Side-chain substitutions in a minibinder against a colicin D immunity protein domain

The surface covered by the binder was mostly helical, with exposed aromatic and aliphatic side chains bordered by acidic ones. It belonged to a bacterial colicin D immunity protein domain-containing protein, and its partner was a 94-residue minibinder. Every structure and binding outcome described here came from computation, and none from measurement.

Target sequence: MKARVGDLERVVDEYLAGGQGFWDFHNAFVDLWVDAELTDDEVDRWEKAYEVVYMAAPDPVLPEDRSVGIVGEAELKSRLSECRGRTA

Starting binder sequence: MYERVRRKLQNPEVSSNLEILQELFRDLAKELAKKFGLTEDEADFVQDFFARNAAVIKIQFRAHLDDLPKEAEQPMRAALKSYRIAKRREKKAQ

Folding the sequences together gives this model.
């Protein structure tokens, strides 16, 4: 059965809640993303989040790695929260 | 091919030189494209993906050295997904 947007949402929410470590999250998200059957709107919404996840590394991120676009966990979590679009 | 990549990534002259790292990952992408029977366009895209993302792929490979044969396929699968998205957008723009 192909992954759907809800699977991405679940693993993001678990990571933001502190329920799994960086590499477990990273690998799970990327595996779901590559398998996902997403609508065009879902791709447009989630692609930026995926790009941040893919370019992420665990802290500390070396300066030379930052210079080529690699981001740390704080920025990753900020971008994932934005993607989730949570409003009261 | 994976054992050769592992050994080269342990060499600081390879892992700290972006141009050498990009060449290493282009070569790996060529071997993966052949193994998985990718089309010529897919193979070109995957090679560019590996080169563009060489620094982060290095980090991913070093984090999973014990599982490298399995983990080397994830960057290729990610590249193919990006390729499919790009092609779909080209069709919509026409």
């Amino acid at each position: 059965m192909k992954a759907r947007v809800g699977d991405l949402e679940r693993v993001v929410d678990e990571y933001l809640a502190g329920g799994q470590g960086f590499w477990d999250f990273h690998n799970a998200f990327v595996d779901l993303w590559v398998d996902a059957e997403l609508t065009d709107d879902e791709v447009d919404r989630w692609e930026k989040a995926y790009e941040v996840v893919y370019m992420a590394a665990p802290d500390p991120v070396l300066p030379e790695d930052r210079s080529v676009g690699i981001v740390g966990e704080a920025e990753l979590k900020s971008r994932l929260s934005e993607c989730r679009g949570r409003t009261a | 091919m994976y054992e050769r990549v592992r050994r080269k990534l342990q060499n600081p002259e390879v892992s700290s030189n972006l141009e050498i790292l990009q060449e290493l990952f282009r070569d790996l992408a060529k071997e993966l494209a052949k193994k998985f029977g990718l089309t010529e366009d897919e193979a070109d895209f995957v090679q560019d993906f590996f080169a563009r993302n060489a620094a982060v792929i290095k980090i991913q490979f070093r984090a999973h050295l014990d599982d490298l044969p399995k983990e080397a396929e994830q960057p290729m699968r990610a590249a193919l997904k990006s390729y499919r998205i790009a092609k779909r957008r080209e069709k919509k723009a026409q």

The binder's fourth helix lay across the target's Trp23, Tyr54 and Ile70. Its fifth helix ran past the target's Trp33 and Val34 toward Asp40, Asp44 and Glu47. Each mutant of the binder was made from the running best, initially the starting sequence, and compared with it.

The first mutant, Asn53→Leu in the fourth helix, was far less likely to bind, by the model. Asn53 had rested against the target's Tyr54, but with leucine the binder could not be placed reliably. Although leucine often suits an aromatic neighbour, this site may have needed the smaller, polar amide.

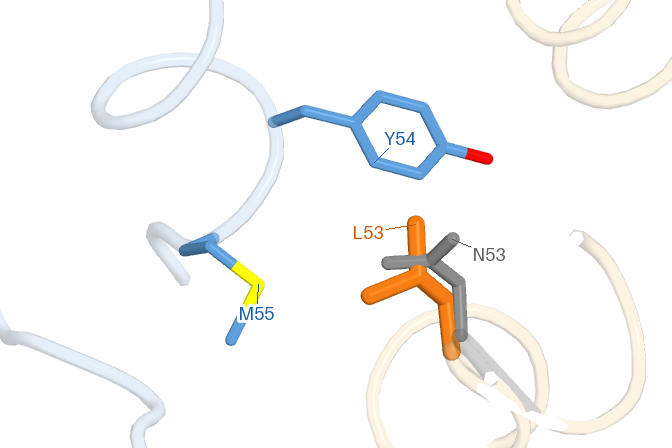
Asn53→Leu near the target's Tyr54 and Met55, with the old side chain in gray, the new one in orange and target residues in blue. Only one of the repeated predictions is pictured each time, with dashes for its possible hydrogen bonds; only those that persist from model to model count as bonds in the text.

Combining Arg77→Leu, Arg88→Leu and Lys92→Arg in the fifth helix greatly reduced predicted binding. Arg77 had formed a salt bridge with the target's Asp31, while Arg88 and Lys92 had paired with its Asp40. No dependable complex emerged. Removing positive charge opposite an acidic surface was a plausible cause, although the substitutions could not be judged separately.

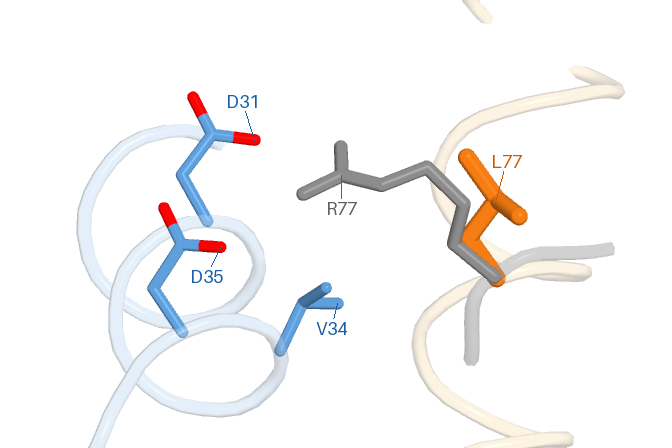
Arg77→Leu beside the target's Asp31, Val34 and Asp35.

Ile59→Lys was predicted to be severely damaging. From the fourth helix, isoleucine had nestled among the target's Trp23, Ala57 and Ile70, whereas the mutant's position was uncertain. Lysine probably brought a charge into a nonpolar site that offered little compensation for lost contact with water.

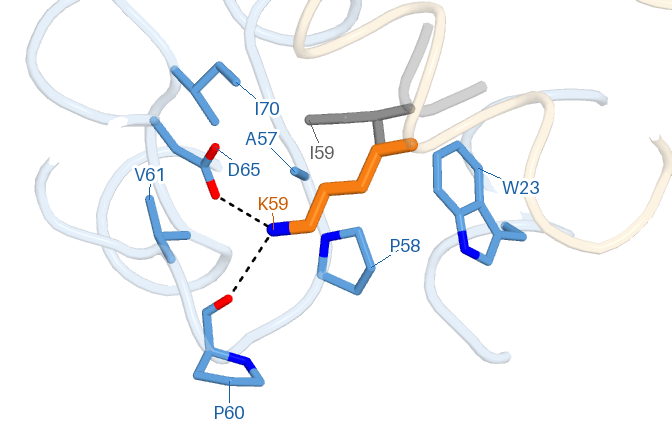
Ile59→Lys among target residues including Trp23, Ala57, Asp65 and Ile70.

With Ile57→Arg, Gln60→Phe and Gln74→Ser together, the modelled interaction became much weaker. In the fourth helix, Ile57 had grazed the target's Tyr54, and Gln60 had touched its Trp23, His26 and Tyr54, hydrogen bonding to the histidine. Gln74, in the fifth helix, had met the target's Val30 and hydrogen bonded to its Asp31. The mutant gave no trustworthy arrangement, and the loss could not be assigned to any one substitution.

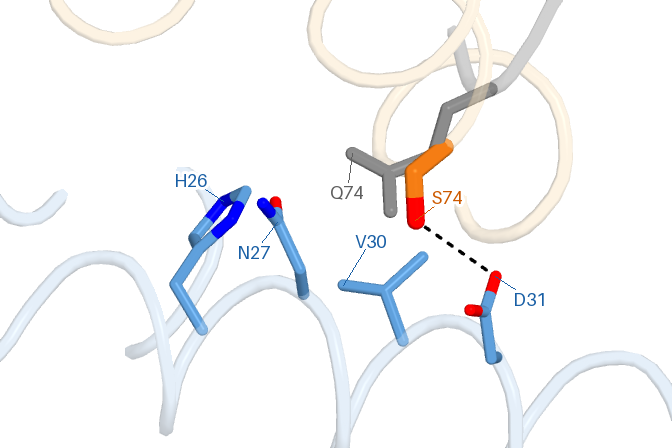
Gln74→Ser facing the target's His26, Asn27, Val30 and Asp31.

Gln60→His on its own reduced predicted binding. The contacts of glutamine with the target's Trp23, His26 and Tyr54 gave way to an uncertain fit. Perhaps the rigid imidazole held its polar atoms where they found no partner, whereas the flexible glutamine could reach the target's His26.

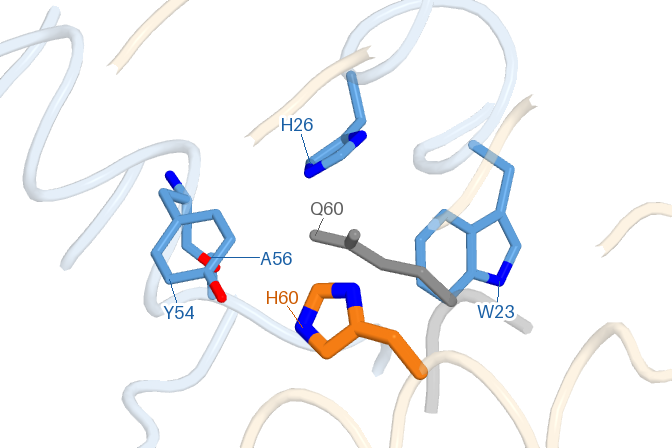
Gln60→His with the target's Trp23, His26 and Tyr54.

Arg77→Lys was predicted to diminish binding sharply. Arginine had bridged to the target's Asp31 and leaned on its Val34, and the lysine mutant found no convincing placement. Since both residues are positive, the longer reach or flat guanidinium group of arginine seemed to matter beyond charge. The starting design remained the running best.

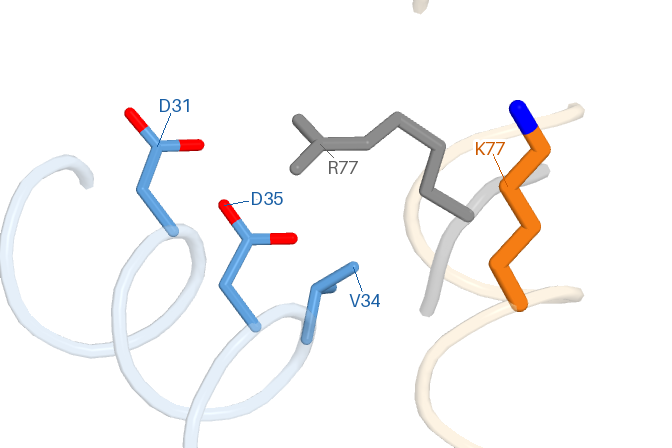
Arg77→Lys opposite the target's Asp31, Val34 and Asp35.

Val56→Pro, in the fourth helix, improved predicted binding and was carried forward. Proline touched the same target residues as valine, namely Tyr54, Met55 and Ile70, and the binder's neighbouring Ala55 gained a contact with that isoleucine. Proline often disrupts helices, but here its constrained ring may have favored a local backbone shape that seated the helix more snugly.

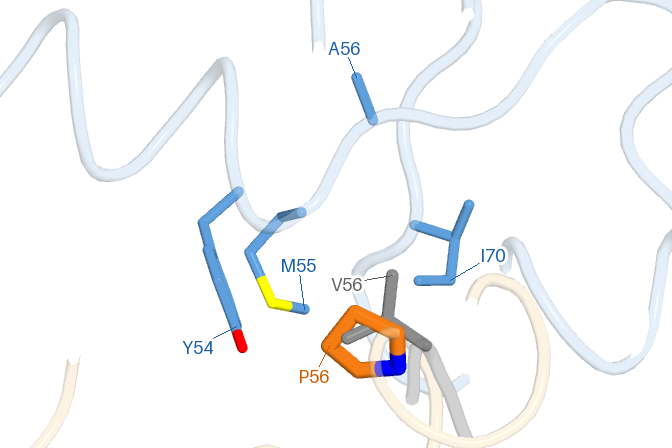
Val56→Pro against the target's Tyr54, Met55 and Ile70.

On this new background, Gln60→Ala left predicted binding essentially unchanged. Alanine still reached the target's Trp23 but gave up the contact and hydrogen bond with its His26. That bond apparently contributed little net benefit, as can happen when water is an equally good partner. The running best kept glutamine.

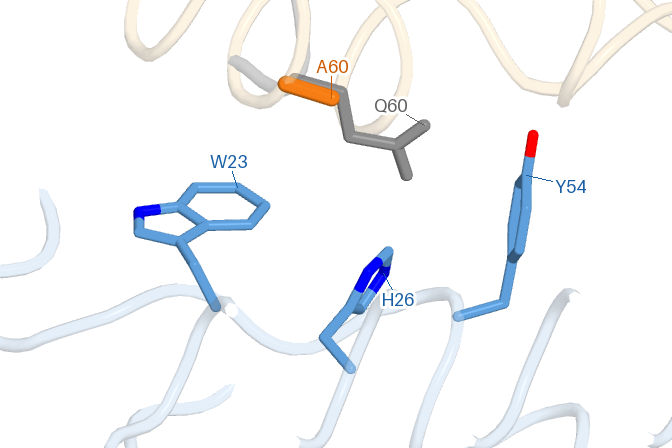
Gln60→Ala near the target's Trp23, His26 and Tyr54.

Pro56→Phe made the modelled interaction far weaker. Proline had fitted against the target's Tyr54, Met55 and Ile70, but no reliable fit was found with phenylalanine. Because valine and proline had both been accommodated, the likeliest reading was that this site had room only for a compact side chain.

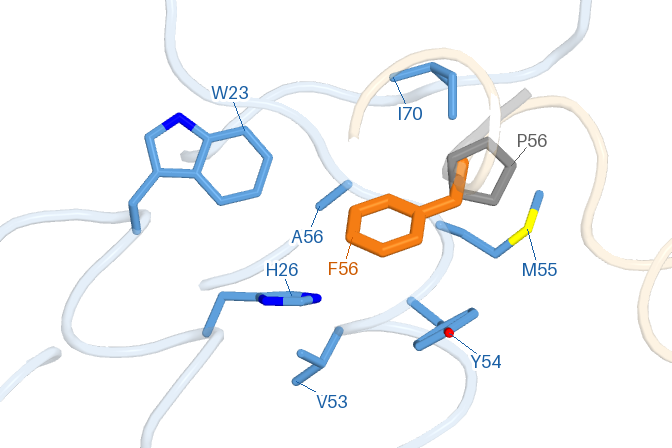
Pro56→Phe amid target residues including Trp23, Tyr54, Met55 and Ile70.

Predicted binding fell steeply with Lys81→Ile in the fifth helix. Lysine had lain along the target's Trp33 and Val34 while hydrogen bonding to the backbone of its Trp33 and Ala36. Isoleucine offers hydrocarbon but no side-chain donor, which may explain why the complex could no longer be modelled with confidence.

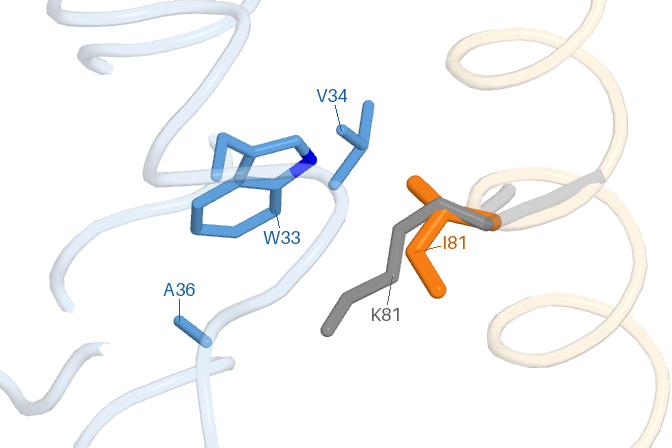
Lys81→Ile beside the target's Trp33, Val34 and Ala36.

Lys81→Thr was also predicted to be highly damaging. This time the new contacts could be read: threonine touched the target's Val34 and hydrogen bonded to its backbone, but the links to the target's Trp33 and Ala36 were gone. Taken together, the mutants at this position suggested a need for both the length of lysine and its terminal amino group.

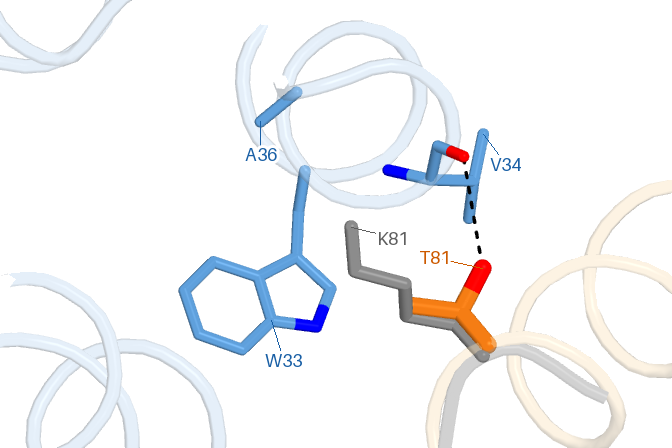
Lys81→Thr beside the target's Trp33, Val34 and Ala36.

Lys58→Arg, in the fourth helix, was predicted to be tolerated, without an advantage that would displace the running best. Either residue formed a salt bridge with the target's Asp65, although in the mutant the binder's Ile85 lost touch with the target's Trp33. In contrast to position 77, this site seemed to accept either form of positive charge.

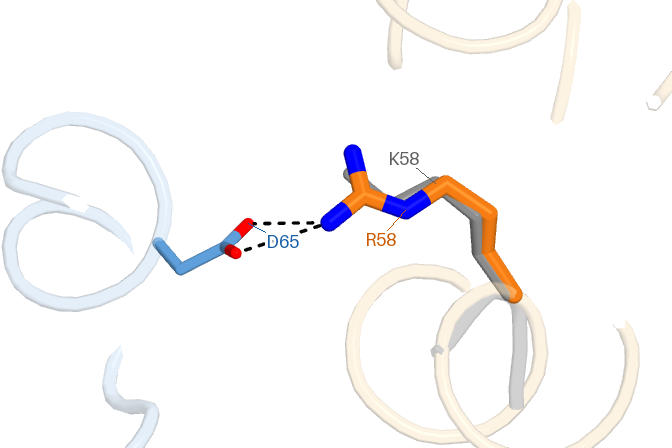
Lys58→Arg opposite the target's Asp65.

The His64→Gln mutant was much less likely to bind, by the model. His64, in the loop after the fourth helix, had only brushed the target's Trp23 and Asn27, yet its replacement left the binder without a well-defined position. Such slight contacts did not explain so large an effect.

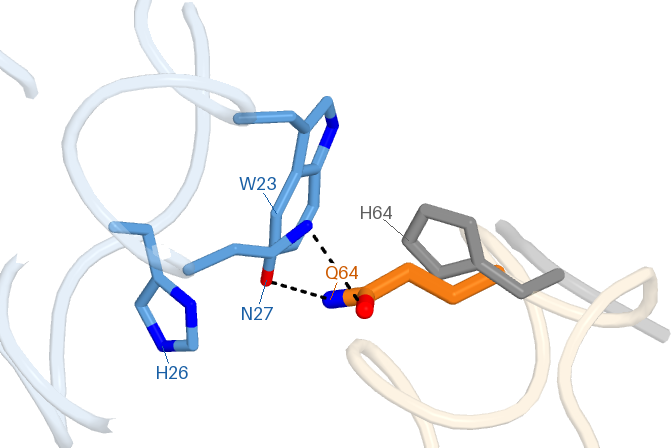
His64→Gln near the target's Trp23, His26 and Asn27.

Ile59→Trp, Arg77→Ala and Ile85→Val together were predicted to diminish binding greatly. In the running best, Ile59 contacted the target's Trp23, Ala57, Asp65 and Ile70, Arg77 rested on its Val34, and Ile85 met its Trp33 and Val43. The mutant's contacts could not be established. Tryptophan may have crowded its site while the shorter residues left gaps under the fifth helix, but their effects were not separable.

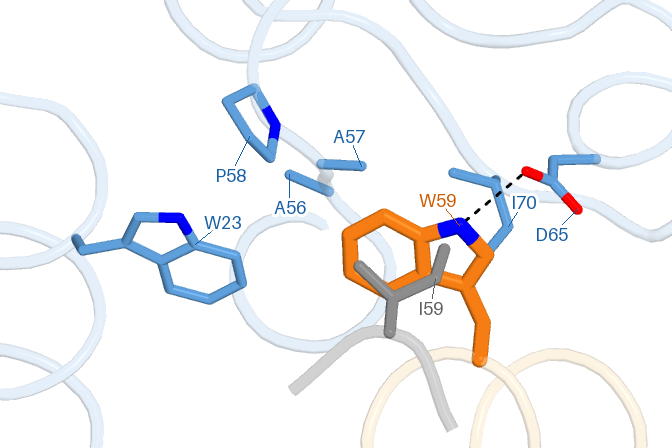
Ile59→Trp among target residues including Trp23, Ala57, Asp65 and Ile70.

Gln60→Phe, now made alone, was predicted to boost binding and gave a new running best. Phenylalanine lay against the target's Trp23 and lost the contact with its His26, while the binder's His64 gained a hydrogen bond to the target's Asn27. Aromatic packing and a better seated loop may have outweighed the loss. This substitution had earlier appeared in a much poorer triple mutant, a reminder that a combination says little about its individual members, especially on another background.

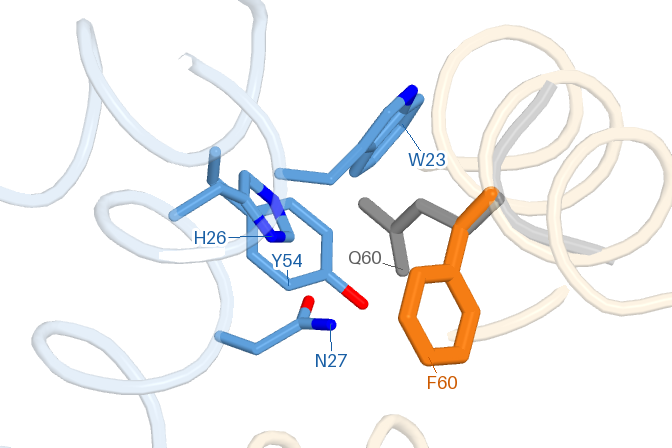
Gln60→Phe with the target's Trp23, His26, Asn27 and Tyr54.

The modelled interaction became weaker with Ile85→Met in the fifth helix. Methionine kept contact with the target's Trp33 but met its Glu47 instead of Val43, and the binder's Arg89 lost a salt bridge to the target's Asp44. The longer, flexible chain appeared to fill the nonpolar site less well and to disturb the nearby charge pairing.

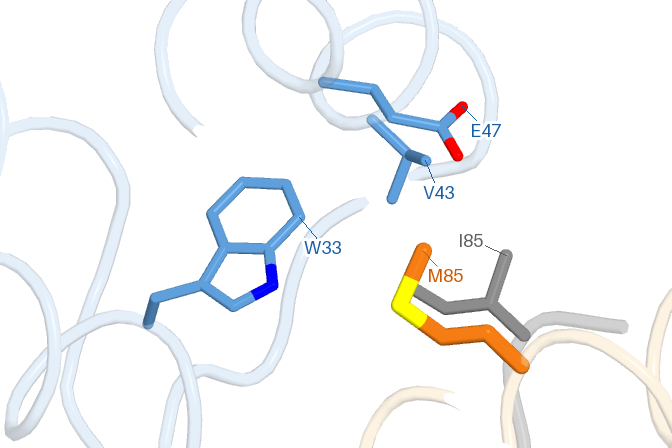
Ile85→Met facing the target's Trp33, Val43 and Glu47.

The combination of Phe60→Gln, Gln74→Arg and Pro75→Ala was predicted to be advantageous, and all three were carried forward. The restored Gln60 touched the target's Trp23, His26 and Tyr54, hydrogen bonding to the histidine and to the tyrosine's backbone. Where Gln74 had met only the target's Val30, Arg74 also reached its Asn27 and formed a salt bridge with its Asp31. Ala75, like the proline before it, just skimmed the target's Tyr54. The new salt bridge was an attractive explanation, but the bonds from Gln60 or the helical preference of alanine could also have contributed.

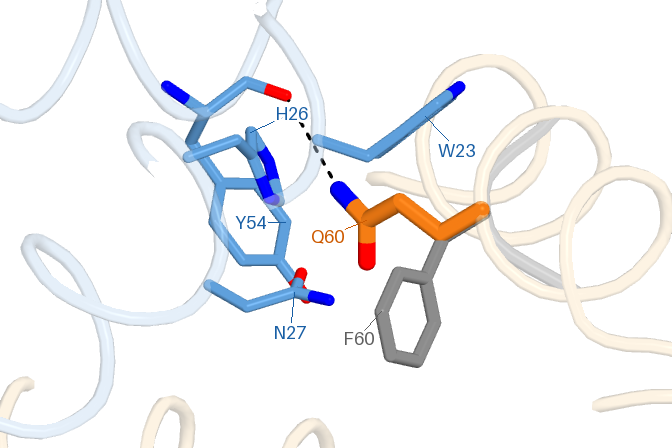
Phe60→Gln with the target's Trp23, His26, Asn27 and Tyr54.

With Ile59→Leu, predicted binding stayed about the same, and isoleucine was retained. Leucine remained against the target's Asp65 and Ile70 but drew away from its Trp23 and Ala57. Set beside the lysine mutant, this suggested that nonpolar character mattered more here than exact branching.

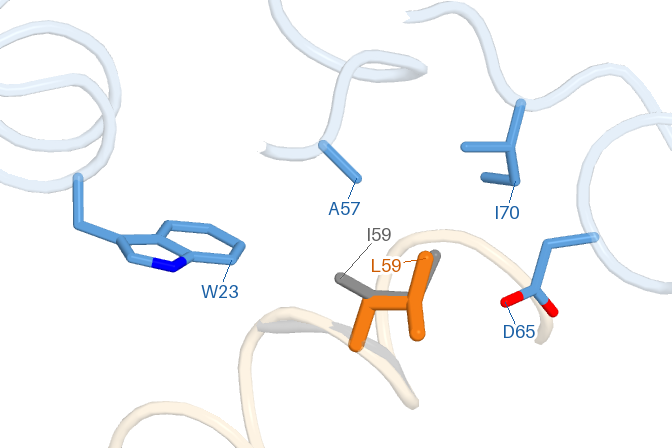
Ile59→Leu among the target's Trp23, Ala57, Asp65 and Ile70.

The best design overall carried Val56→Pro, Gln74→Arg and Pro75→Ala, with position 60 back at its original glutamine. Its interface was modelled with confidence, and its predicted binding was greatly improved over that of the start.

Final binder sequence: MYERVRRKLQNPEVSSNLEILQELFRDLAKELAKKFGLTEDEADFVQDFFARNAAPIKIQFRAHLDDLPKEAERAMRAALKSYRIAKRREKKAQ

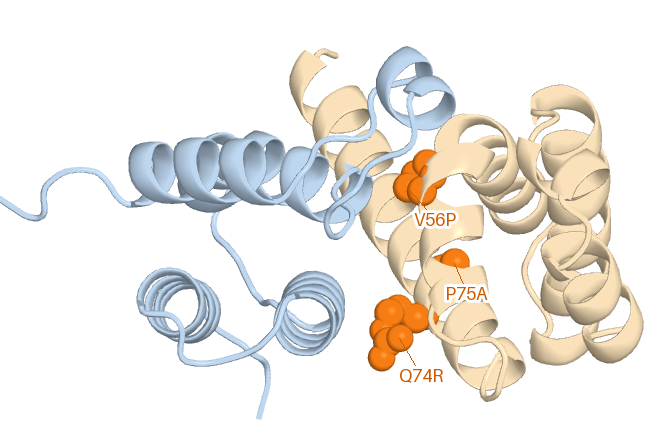
The final complex, with the target in pale blue, the binder in pale orange and the side chains from Val56→Pro, Gln74→Arg and Pro75→Ala as orange spheres.

Over the target's Trp23, Tyr54 and Ile70, the predictions favored a closely fitting fourth helix, with compact proline at binder position 56 and isoleucine or leucine at 59. They disfavored a bulky ring at 56, lysine at 59, leucine in place of Asn53 and glutamine in place of the loop residue His64. Binder position 60 was more permissive, accepting glutamine, alanine or phenylalanine, though histidine fared worse. Either lysine or arginine served at 58, opposite the target's Asp65.

Along the fifth helix, the predictions favored long, positively charged side chains: lysine at 81 to reach the target's backbone at Trp33 and Ala36, and arginine rather than lysine at 77. The binder's Arg74, Arg88, Arg89 and Lys92 matched the target's acidic residues, although none was tested alone. Isoleucine was preferred to methionine at 85, over the target's Trp33 and Val43. By the model, the things to avoid on this helix were short side chains at 81 and, less certainly, any loss of positive charge facing the acidic border.